# Supplementary Note: Serial Redesign of an Antibody Fv Against Sporulation Protein YabP

The binder covers a mostly β-strand face of sporulation protein YabP, from a Bacillota bacterium, where acidic residues alternate with nonpolar ones beside an exposed histidine. All structures and outcomes here are computed, not measured: each reported effect rests on an interface score from a structure prediction model.

Target sequence: MKGVLLLDDKKVAGNKHEVVLLNRERLTVDGIINVESFDEHEAILETEAGVLEIRGRQLHVKELNVDVGSLIIEGFIQSLEYTAEPGSKRKGLFGRLLK

Starting design: VH: EVKLEESGGGLVQPGGSMKLSCAASGFSVKNNGVDWVRQSPEKGLEWVAEIKKPSKNSAIHYAESVKGRFTVSRDDSKSSVYLQMNSLRAEDTGIYYCSGLTRNYWGQGTLVTVSA VL: QVVLTQSPGIMSASPGEKVTITCSASSSVDYIYWFQQKPGTSPKLWIYSTSKLASGVPARFRGSGSGTSYSLTISRMEAEDAATYYCQQHENYPSTFGGGTKLEIK

This is the structural model for those sequences.
């Protein structure tokens, strides 16, 4: 039932982050706070679960809904890596110590 | 929603100057590349310039027809990209668009008329 | 610079008719974009990576090709498909567009 969370859409976004990768060609991501950076080889996403870095080739945005916090990427996906913890966009505090 | 909006167009005499702005919301231009594309009845769509995202060293590329006359810049504090156009010619007349997120999103365009 | 030549420049098609628009590149590229534009509106990304449909593009559209030869095909023309279509390469600077194909409904 797709509309079951219509009472307050904002309440759900704070705790959910799902990533679905189909055939390494389509990546569906929810729980997105911001698309920090995107080009055909790299996407950097601020998510409810941290900063997610996606690398690949011919990456394109199929669909982006910033109000719901969802994104569909198509292309060839090579890697996904969480490079920072939730609420942390600081490169100098913790993330720089991780190599 | 992702939104791009061009502004700054208008009427200018040949040899004049004009600065266009591309404001973005729903994504940040400071971390993303932006293209400028213009359109005229005679030439259709014509790519003008691109500024790449900072992780690509903010590399800037120009069409040969505007090189030396046009300059792209970005202002991260305003989430904006600019196109400074100098030494304008009649053939620069057209609707100027900015586009982003790998050409997925386009603004509404701003009209530049260079008229003798 | 890579020159893209679209053919035909203008064409008409009846409802239900198959439409093919071509984009020839002066040197090999790995992929192209297609844009649809209707009068008074901004271009819309229609096809990317040669063959991938942008969001909201009807399944009757197809993109294909490689190297120097690319095409956009509509399996069954609809009145709403009347528009100008542009191909673009953005692999080699300067980026270039084709001259456009104006597709009209009969």
């Amino acid at each position: 039932m797709k509309g079951v969370l219509l009472l307050d859409d904002k309440k759900v976004a704070g705790n959910k982050h799902e990533v679905v990768l189909l055939n390494r060609e389509r990546l569906t991501v929810d729980g997105i706070i911001n698309v920090e950076s995107f080009d055909e080889h790299e996407a950097i996403l601020e998510t409810e679960a941290g900063v997610l870095e996606i690398r690949g080739r011919q990456l394109h945005v199929k669909e982006l809904n910033v109000d719901v916090g969802s994104l569909i990427i198509e292309g060839f996906i090579q890697s996904l890596e969480y490079t920072a913890e939730p609420g942390s966009k600081r490169k100098g505090l913790f993330g720089r110590l991780l190599k | 929603e992702v939104k791009l909006e061009e502004s700054g167009g208008g009427l200018v005499q040949p040899g004049g100057s004009m600065k266009l702005s591309c404001a973005a919301s729903g994504f940040s231009v400071k971390n993303n590349g932006v293209d400028w594309v213009r359109q005229s009845p005679e030439k259709g769509l014509e790519w003008v310039a691109e500024i790449k995202k900072p992780s690509k060293n903010s590399a800037i590329h120009y069409a040969e027809s505007v090189k030396g006359r046009f300059t792209v810049s970005r202002d991260d504090s305003k989430s904006s990209v600019y196109l400074q156009m100098n030494s304008l010619r009649a053939e620069d007349t057209g609707i100027y668009y900015c586009s982003g997120l790998t050409r997925n999103y386009w603004g509404q365009g701003t009209l530049v008329t260079v008229s003798a | 610079q890579v020159v893209l030549t679209q053919s035909p420049g203008i064409m008409s098609a009846s409802p239900g008719e198959k439409v093919t628009i071509t984009c020839s590149a002066s040197s090999s590229v790995d992929y192209i974009y297609w844009f649809q534009q209707k009068p008074g509106t901004s271009p819309k990304l229609w096809i990317y990576s040669t063959s991938k449909l942008a969001s909201g593009v009807p399944a009757r559209f197809r993109g294909s090709g490689s190297g120097t030869s690319y095409s956009l095909t509509i399996s069954r023309m609809e009145a709403e498909d009347a528009a100008t279509y542009y191909c673009q390469q953005h692999e080699n600077y300067p980026s270039t567009f084709g001259g456009g194909t104006k597709l009209e409904i009969k």

Numbering runs sequentially along each chain shown. Residues marked VH or VL are the binder's; all others are the target's. In the starting design, VH K53 and VH K56 pair with the acids D39 and E42, VH L101 and VH T102 meet F38, and VL Y48 lies against H60 and E74. Each design below is compared with the running best, which it replaces only if superior.

## 1. VH 31 and 101, VL 48 and 53

The swaps are VH N to D at position 31, VH L to Y at position 101, VL Y to N at position 48 and VL L to I at position 53. VH N31 hydrogen-bonds E36 and S37, VH L101 rests on F38, VL Y48 contacts H60 and E74, and the VL L53 backbone bonds K62. Predicted affinity is essentially unchanged, and the starting design stays the running best. VH D31 keeps S37 but loses E36, VH Y101 shifts to V61, VL N48 keeps only H60, and VL I53 retains its backbone bond. Contacts gained and lost probably offset each other.

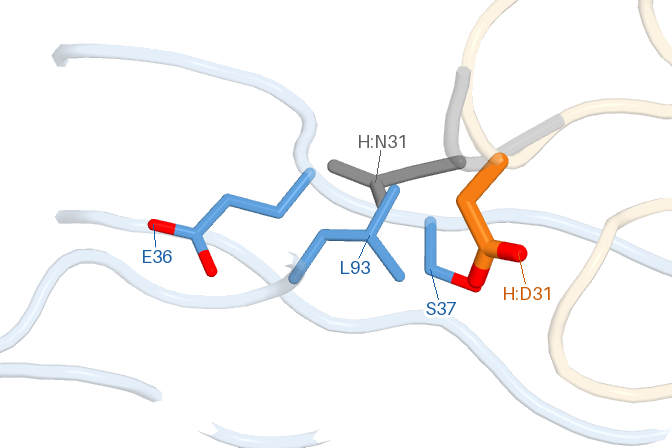
VH N31D beside target residues E36, S37 and L93, with the old side chain gray, the new one orange and the target blue. Only one of the repeated predictions is pictured each time, with dashes for its possible hydrogen bonds; some don't hold up in repeat predictions, and the text doesn't count them.

## 2. VH 26, 32 and 102, VL 55

This design combines VH G to D at position 26, VH N to S at position 32, VH T to D at position 102 and VL S to Q at position 55. VH N32 bonds the backbone of E36 and F38, VH T102 touches F38, D39 and E40, and VH G26 and VL S55 make only slight contact. It is far inferior by the score, so the running best stands. The model settles on no reliable placement, leaving no new contacts to read. One likely problem is charge: VH D102 would put an acid near D39 and E40.

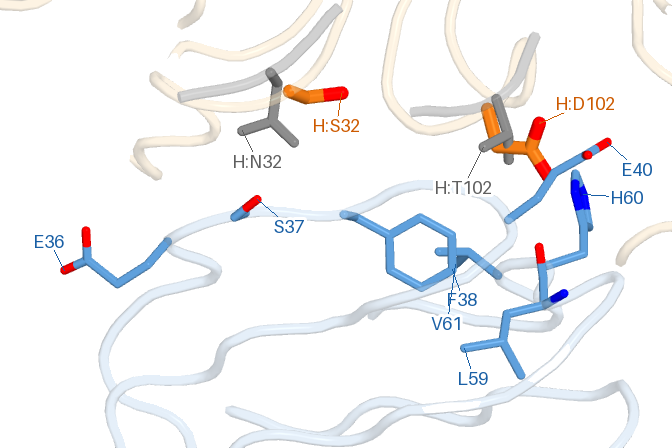
VH T102D and VH N32S near target residues E36, S37, F38, E40, L59, H60 and V61.

## 3. VH 102 and VL 53

Here VH T becomes I at position 102, where T touches F38, D39 and E40, and VL L becomes Y at position 53, where the backbone bonds K62. The design is superior by the score and becomes the running best. VH I102 keeps its neighbors and adds H60, including a backbone hydrogen bond, while VL Y53 keeps the same bond to K62. VH R103 loses its salt bridge with E40. The larger, nonpolar I probably suits F38 better than T, though the swap at VL 53 may contribute.

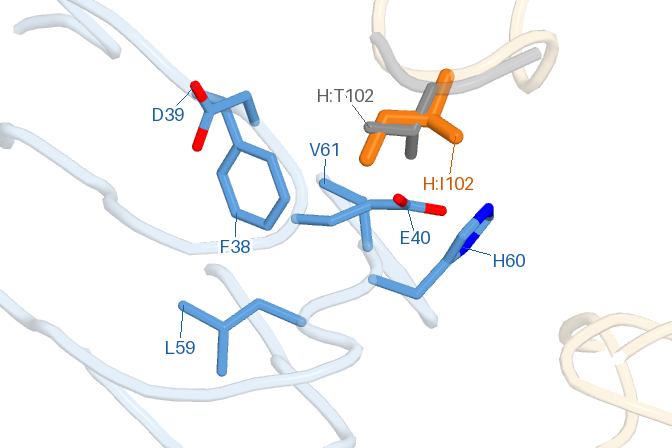
VH T102I beside target residues F38, D39, E40, L59, H60 and V61.

## 4. VH 54 and 102, VL 32 and 53

The swaps are VH P to K at position 54, VH I to T at position 102, VL I to V at position 32 and VL Y to L at position 53. VH P54 and VL I32 have no lasting target contact; VH I102 spans F38 to H60, and VL Y53 bonds K62 through its backbone. Predicted affinity falls sharply, and the running best is kept. The predicted pose is too uncertain to interpret. Losing the bulk of VH I102 is a plausible contributor.

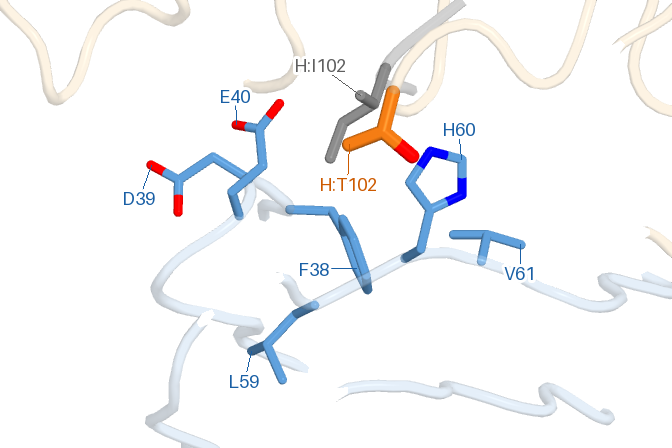
VH I102T beside target residues F38, D39, E40, L59, H60 and V61.

## 5. VH 31, 32, 53 and 56

Four VH swaps come together: N to K at position 31, N to Q at position 32, K to H at position 53 and K to S at position 56. VH N31 bonds E36 and S37, VH N32 bonds the backbone of E36 and F38, VH K53 bonds S37 and pairs with D39 and E42, and VH K56 pairs with D39. The design is far inferior by the score and is not carried forward. VH K31 gains a salt bridge with E36, but VH Q32 only grazes F38, VH H53 reaches just S37, and VH S56 touches nothing consistently. Losing both lysine pairings with the target's acids at once is the likely cost.

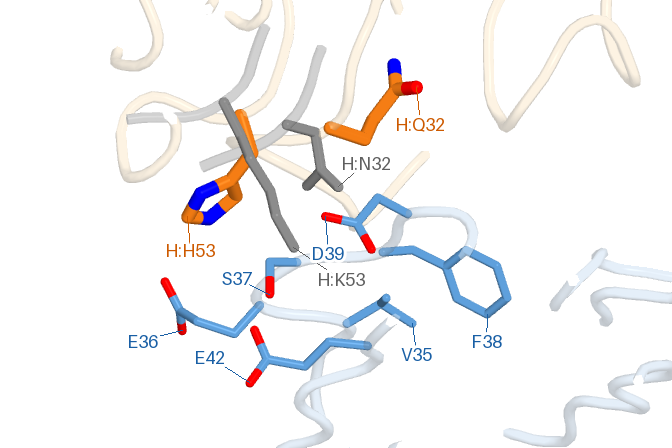
VH K53H and VH N32Q near target residues V35, E36, S37, F38, D39 and E42.

## 6. VH 28, 34, 102 and 104

The swaps are VH S to D at position 28, VH V to I at position 34, VH I to Q at position 102 and VH N to S at position 104. VH S28 grazes E36, VH V34 lacks steady contact, VH I102 spans F38 to H60, and VH N104 bonds H60 and the backbone of V61. Predicted affinity rises plainly, making this the running best. VH Q102 now bonds the L59 backbone through its side chain and H60 through its own backbone. VH D28 rests on E36, and VH S104 touches H60 and V61 only lightly. The polar amide of Q, able to hydrogen-bond the target's backbone, may help.

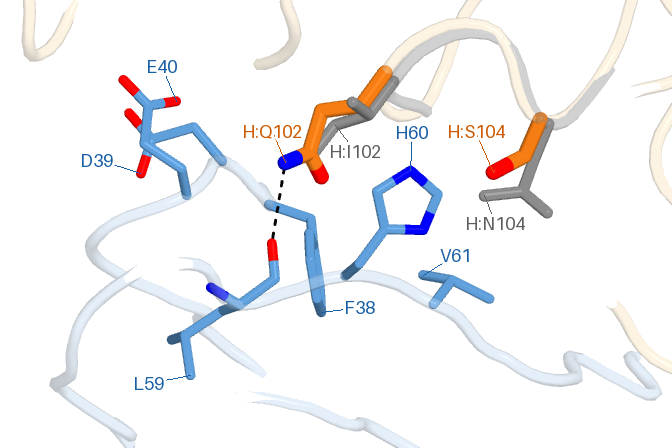
VH I102Q and VH N104S near target residues F38, D39, E40, L59, H60 and V61.

## 7. VH 32 and 102, VL 48 and 53

This design takes VH N to R at position 32, VH Q to H at position 102, VL Y to D at position 48 and VL Y to N at position 53. VH N32 bonds the backbone of E36 and F38, VH Q102 bonds L59 and H60, VL Y48 contacts H60, K62 and E74, and the VL Y53 backbone bonds K62. It is far inferior by the score; the running best remains. No dependable pose emerges. An acid at VL 48 would probably be repelled by E74, though the other swaps could matter equally.

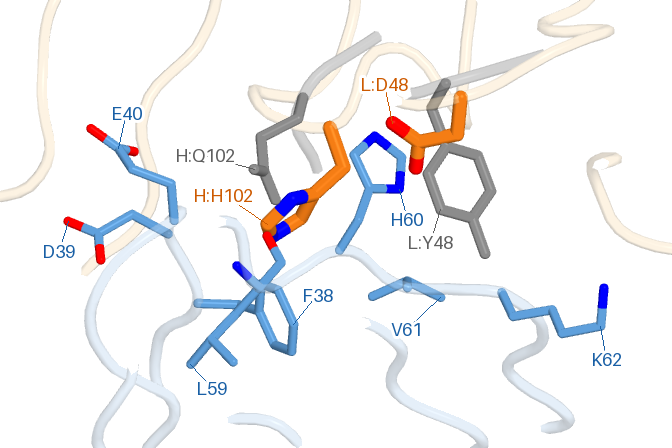
VH Q102H and VL Y48D, laid onto the earlier design's pose, near target residues F38, D39, E40, L59, H60, V61 and K62.

## 8. VH 53, 101 and 105, VL 31

The swaps are VH K to R at position 53, VH L to F at position 101, VH Y to F at position 105 and VL Y to G at position 31. VH K53 bonds S37 and pairs with D39 and E42, VH L101 rests on F38, VH Y105 skims L64, and VL Y31 covers Q58. Predicted affinity drops heavily, and the running best is unchanged. VH R53 keeps both salt bridges, VH F101 spreads over V35, F38 and L64, and VH F105 meets L64, but VL G31 leaves Q58 uncovered. The missing tyrosine side chain may hurt, yet the contacts do not account for so large a drop.

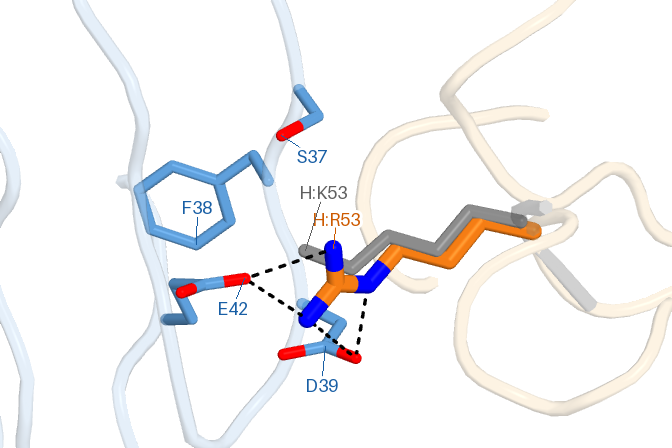
VH K53R beside target residues S37, F38, D39 and E42.

## 9. VH 26, VL 33, 48 and 49

Swapped together are VH G to E at position 26, VL Y to H at position 33, VL Y to H at position 48 and VL S to A at position 49. VH G26 lightly meets L64 and V66, VL Y33 grazes H60, VL Y48 contacts H60, K62 and E74, and VL S49 lightly meets Q58. By the score this is far inferior, and it is set aside. VH E26 lies against V66, VL H48 keeps H60 and E74 but loses K62, and VL H33 and VL A49 have no lasting contact. Placing a charged E against nonpolar V66 is a plausible penalty.

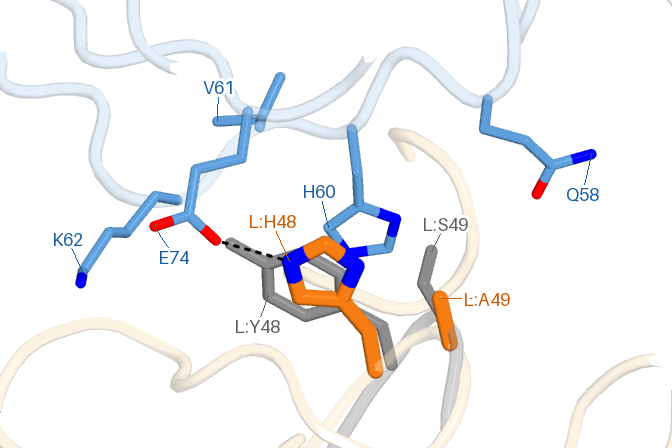
VL Y48H and VL S49A near target residues Q58, H60, V61, K62 and E74.

## 10. VH 27, 32, 33 and 52

The VH swaps are F to L at position 27, N to F at position 32, G to A at position 33 and K to N at position 52. VH F27 skims V35, VH N32 bonds the backbone of E36 and F38, and VH G33 and VH K52 have no steady contact. The design is superior by the score and becomes the running best. VH L27 now rests on V35, L64 and V66, while VH F32 gives up its hydrogen bonds and only brushes F38. VH N31 gains bonds to the backbone of V35 and F38. The nonpolar match around VH L27 is the likeliest benefit, but no swap is isolated.

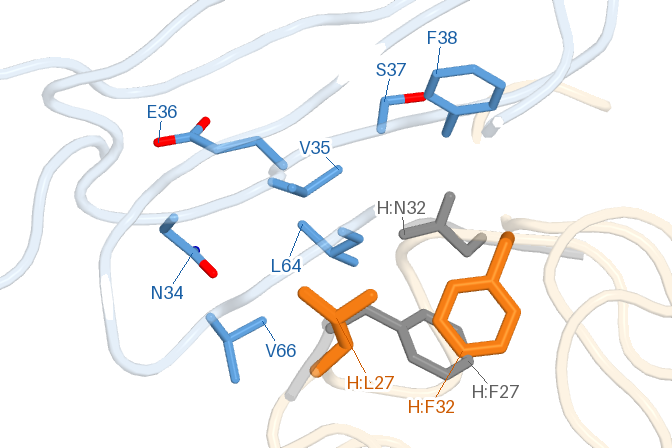
VH F27L and VH N32F near target residues N34, V35, E36, S37, F38, L64 and V66.

## 11. VH 105 and VL 48

VH Y becomes G at position 105, where Y skims L64, and VL Y becomes D at position 48, where Y contacts H60, K62 and E74. Predicted affinity falls sharply, so the running best holds. VH G105 has no steady contact, and VL D48 keeps only H60. VH Q102 also loses its bonds to L59 and H60. Repulsion between VL D48 and E74 probably contributes.

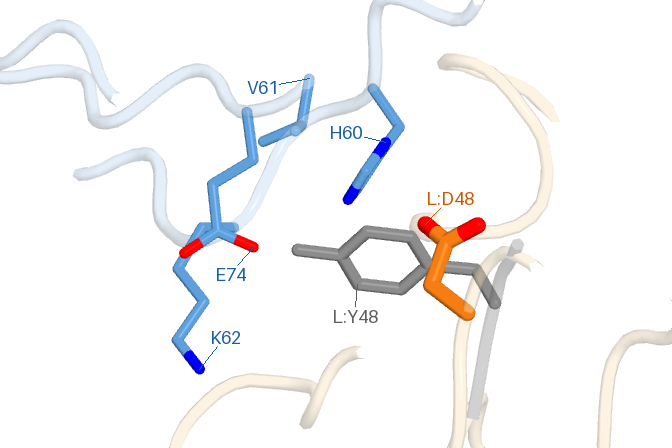
VL Y48D beside target residues H60, V61, K62 and E74.

## 12. VH 27 and VL 33

The pair is VH L to F at position 27, where L rests on V35, L64 and V66, and VL Y to F at position 33, where Y grazes H60. The result is far inferior by the score and is not adopted. VH F27 loses its steady contacts, whereas VL F33 still grazes H60. Losing the nonpolar contacts of VH L27 is the likelier cause, though VL 33 cannot be excluded.

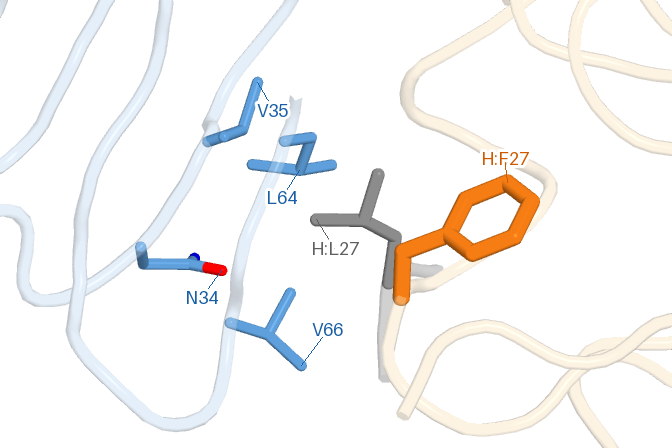
VH L27F beside target residues N34, V35, L64 and V66.

## 13. VH 55 and 56

VH S becomes N at position 55, where S lightly meets S37 and E42, and VH K becomes N at position 56, where K forms a salt bridge with D39. The score barely distinguishes this design from the running best, which stays in place. VH N55 hydrogen-bonds S37 and E42, and VH N56 hydrogen-bonds D39. New polar contacts probably compensate for the lost charge pairing.

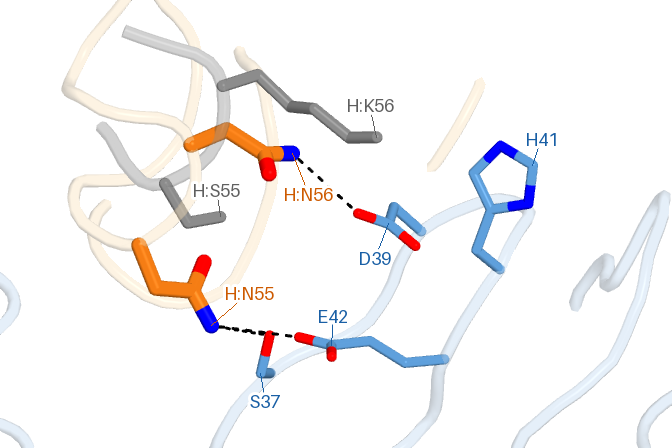
VH S55N and VH K56N near target residues S37, D39, H41 and E42.

## 14. VH 57, 102 and 104, VL 91

The swaps are VH N to G at position 57, VH Q to T at position 102, VH S to N at position 104 and VL E to D at position 91. VH Q102 bonds L59 and H60, VH S104 grazes H60 and V61, and the other two lack steady contact. Predicted affinity falls heavily, and the running best is retained. VH T102 keeps a side-chain bond to the L59 backbone but loses the backbone bond to H60; VH N104 bonds the V61 backbone, and VH R103 pairs with E40. With gains beside the losses, the contacts do not explain the size of the fall.

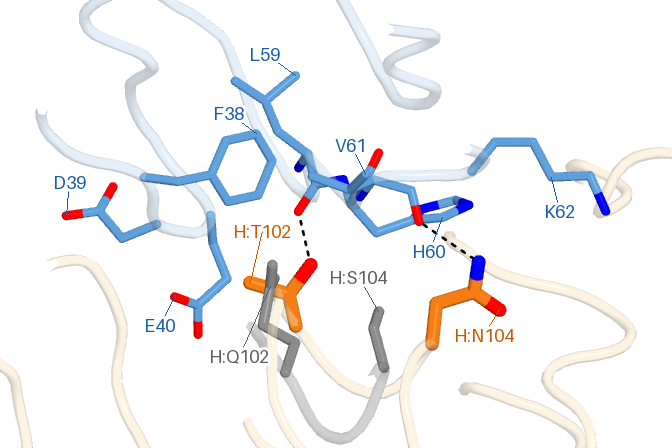
VH Q102T and VH S104N near target residues F38, D39, E40, L59, H60, V61 and K62.

## 15. VH 104 and VL 54

VH S becomes I at position 104, where S grazes H60 and V61, and VL A becomes L at position 54, where A grazes K62. The design is plainly inferior by the score, and the running best persists. VH I104 rests more fully on H60 and V61, and VL L54 lightly meets V61 and K62. More contact accompanies a poorer score, and nothing in the contacts says why.

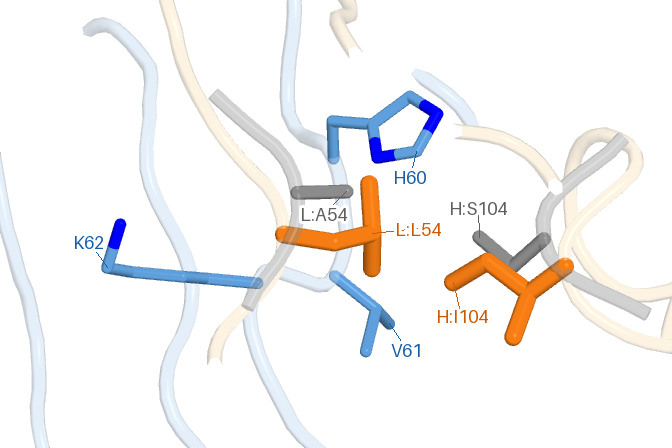
VH S104I and VL A54L near target residues H60, V61 and K62.

## 16. VH 31, 101 and 104, VL 52

The swaps are VH N to S at position 31, VH L to R at position 101, VH S to G at position 104 and VL K to T at position 52. VH N31 bonds the backbone of V35 and F38, VH L101 rests on F38 and V61, VH S104 grazes H60 and V61, and VL K52 grazes E74. Predicted affinity falls sharply; the running best is unchanged. VH S31 keeps backbone bonds, VH R101 pairs with E40 but leaves F38 and V61, VH G104 touches nothing steadily, and VL T52 meets E74. Exchanging nonpolar L for charged R beside F38 and V61 is a likely cost.

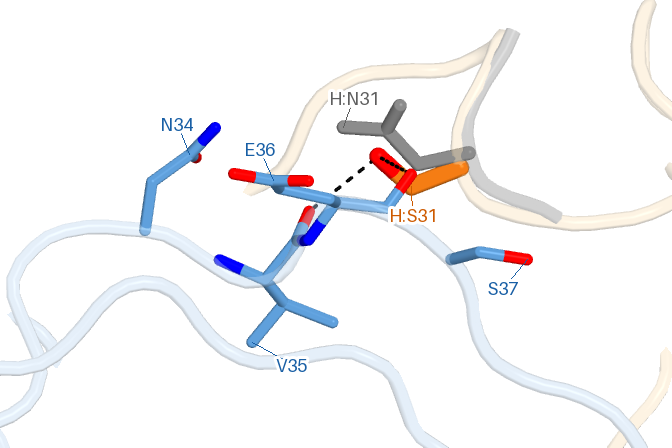
VH N31S beside target residues N34, V35, E36 and S37.

## The best design and what this target wants

The overall best is the design from trial 10, far superior to the starting design by the score.

Final design: VH: EVKLEESGGGLVQPGGSMKLSCAASGLDVKNFAIDWVRQSPEKGLEWVAEINKPSKNSAIHYAESVKGRFTVSRDDSKSSVYLQMNSLRAEDTGIYYCSGLQRSYWGQGTLVTVSA VL: QVVLTQSPGIMSASPGEKVTITCSASSSVDYIYWFQQKPGTSPKLWIYSTSKYASGVPARFRGSGSGTSYSLTISRMEAEDAATYYCQQHENYPSTFGGGTKLEIK

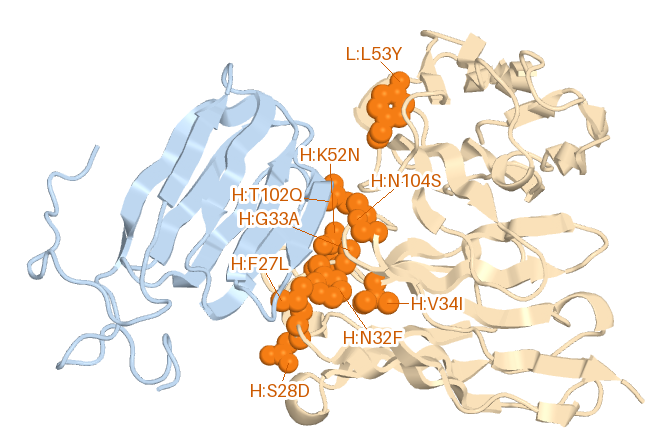
The whole final complex, with the target pale blue, the binder pale orange and the side chains that differ from the start as orange spheres.

Every trial combined swaps, so these lessons are what the predictions favor, not isolated effects. The acids D39 and E42 favor positive or hydrogen-bonding side chains. Lysine serves at VH 53 and VH 56; N at VH 56 is tolerated alongside N at VH 55, while losing both lysines together accompanies a large fall.

The nonpolar patch of V35, L64 and V66 favors L at VH 27, and acids at nearby VH 26 appear only in poor designs. Around F38 and V61, VH 101 favors a nonpolar or aromatic side chain: L is kept, Y is tolerated, and R appears in a far inferior design.

VH 102 seems to want reach plus hydrogen bonding toward L59 and H60. Q is the best choice seen, I improves on T, and D, H and T occur in designs that fall sharply. At VH 104, small S is retained, and neither more bulk nor more contact is a reliable gain.

On the light chain, Y at VL 48 spans H60, K62 and E74. N is tolerated there, but D, beside E74, is best avoided. VL 53 holds K62 through its backbone, so its side-chain preference remains uncertain.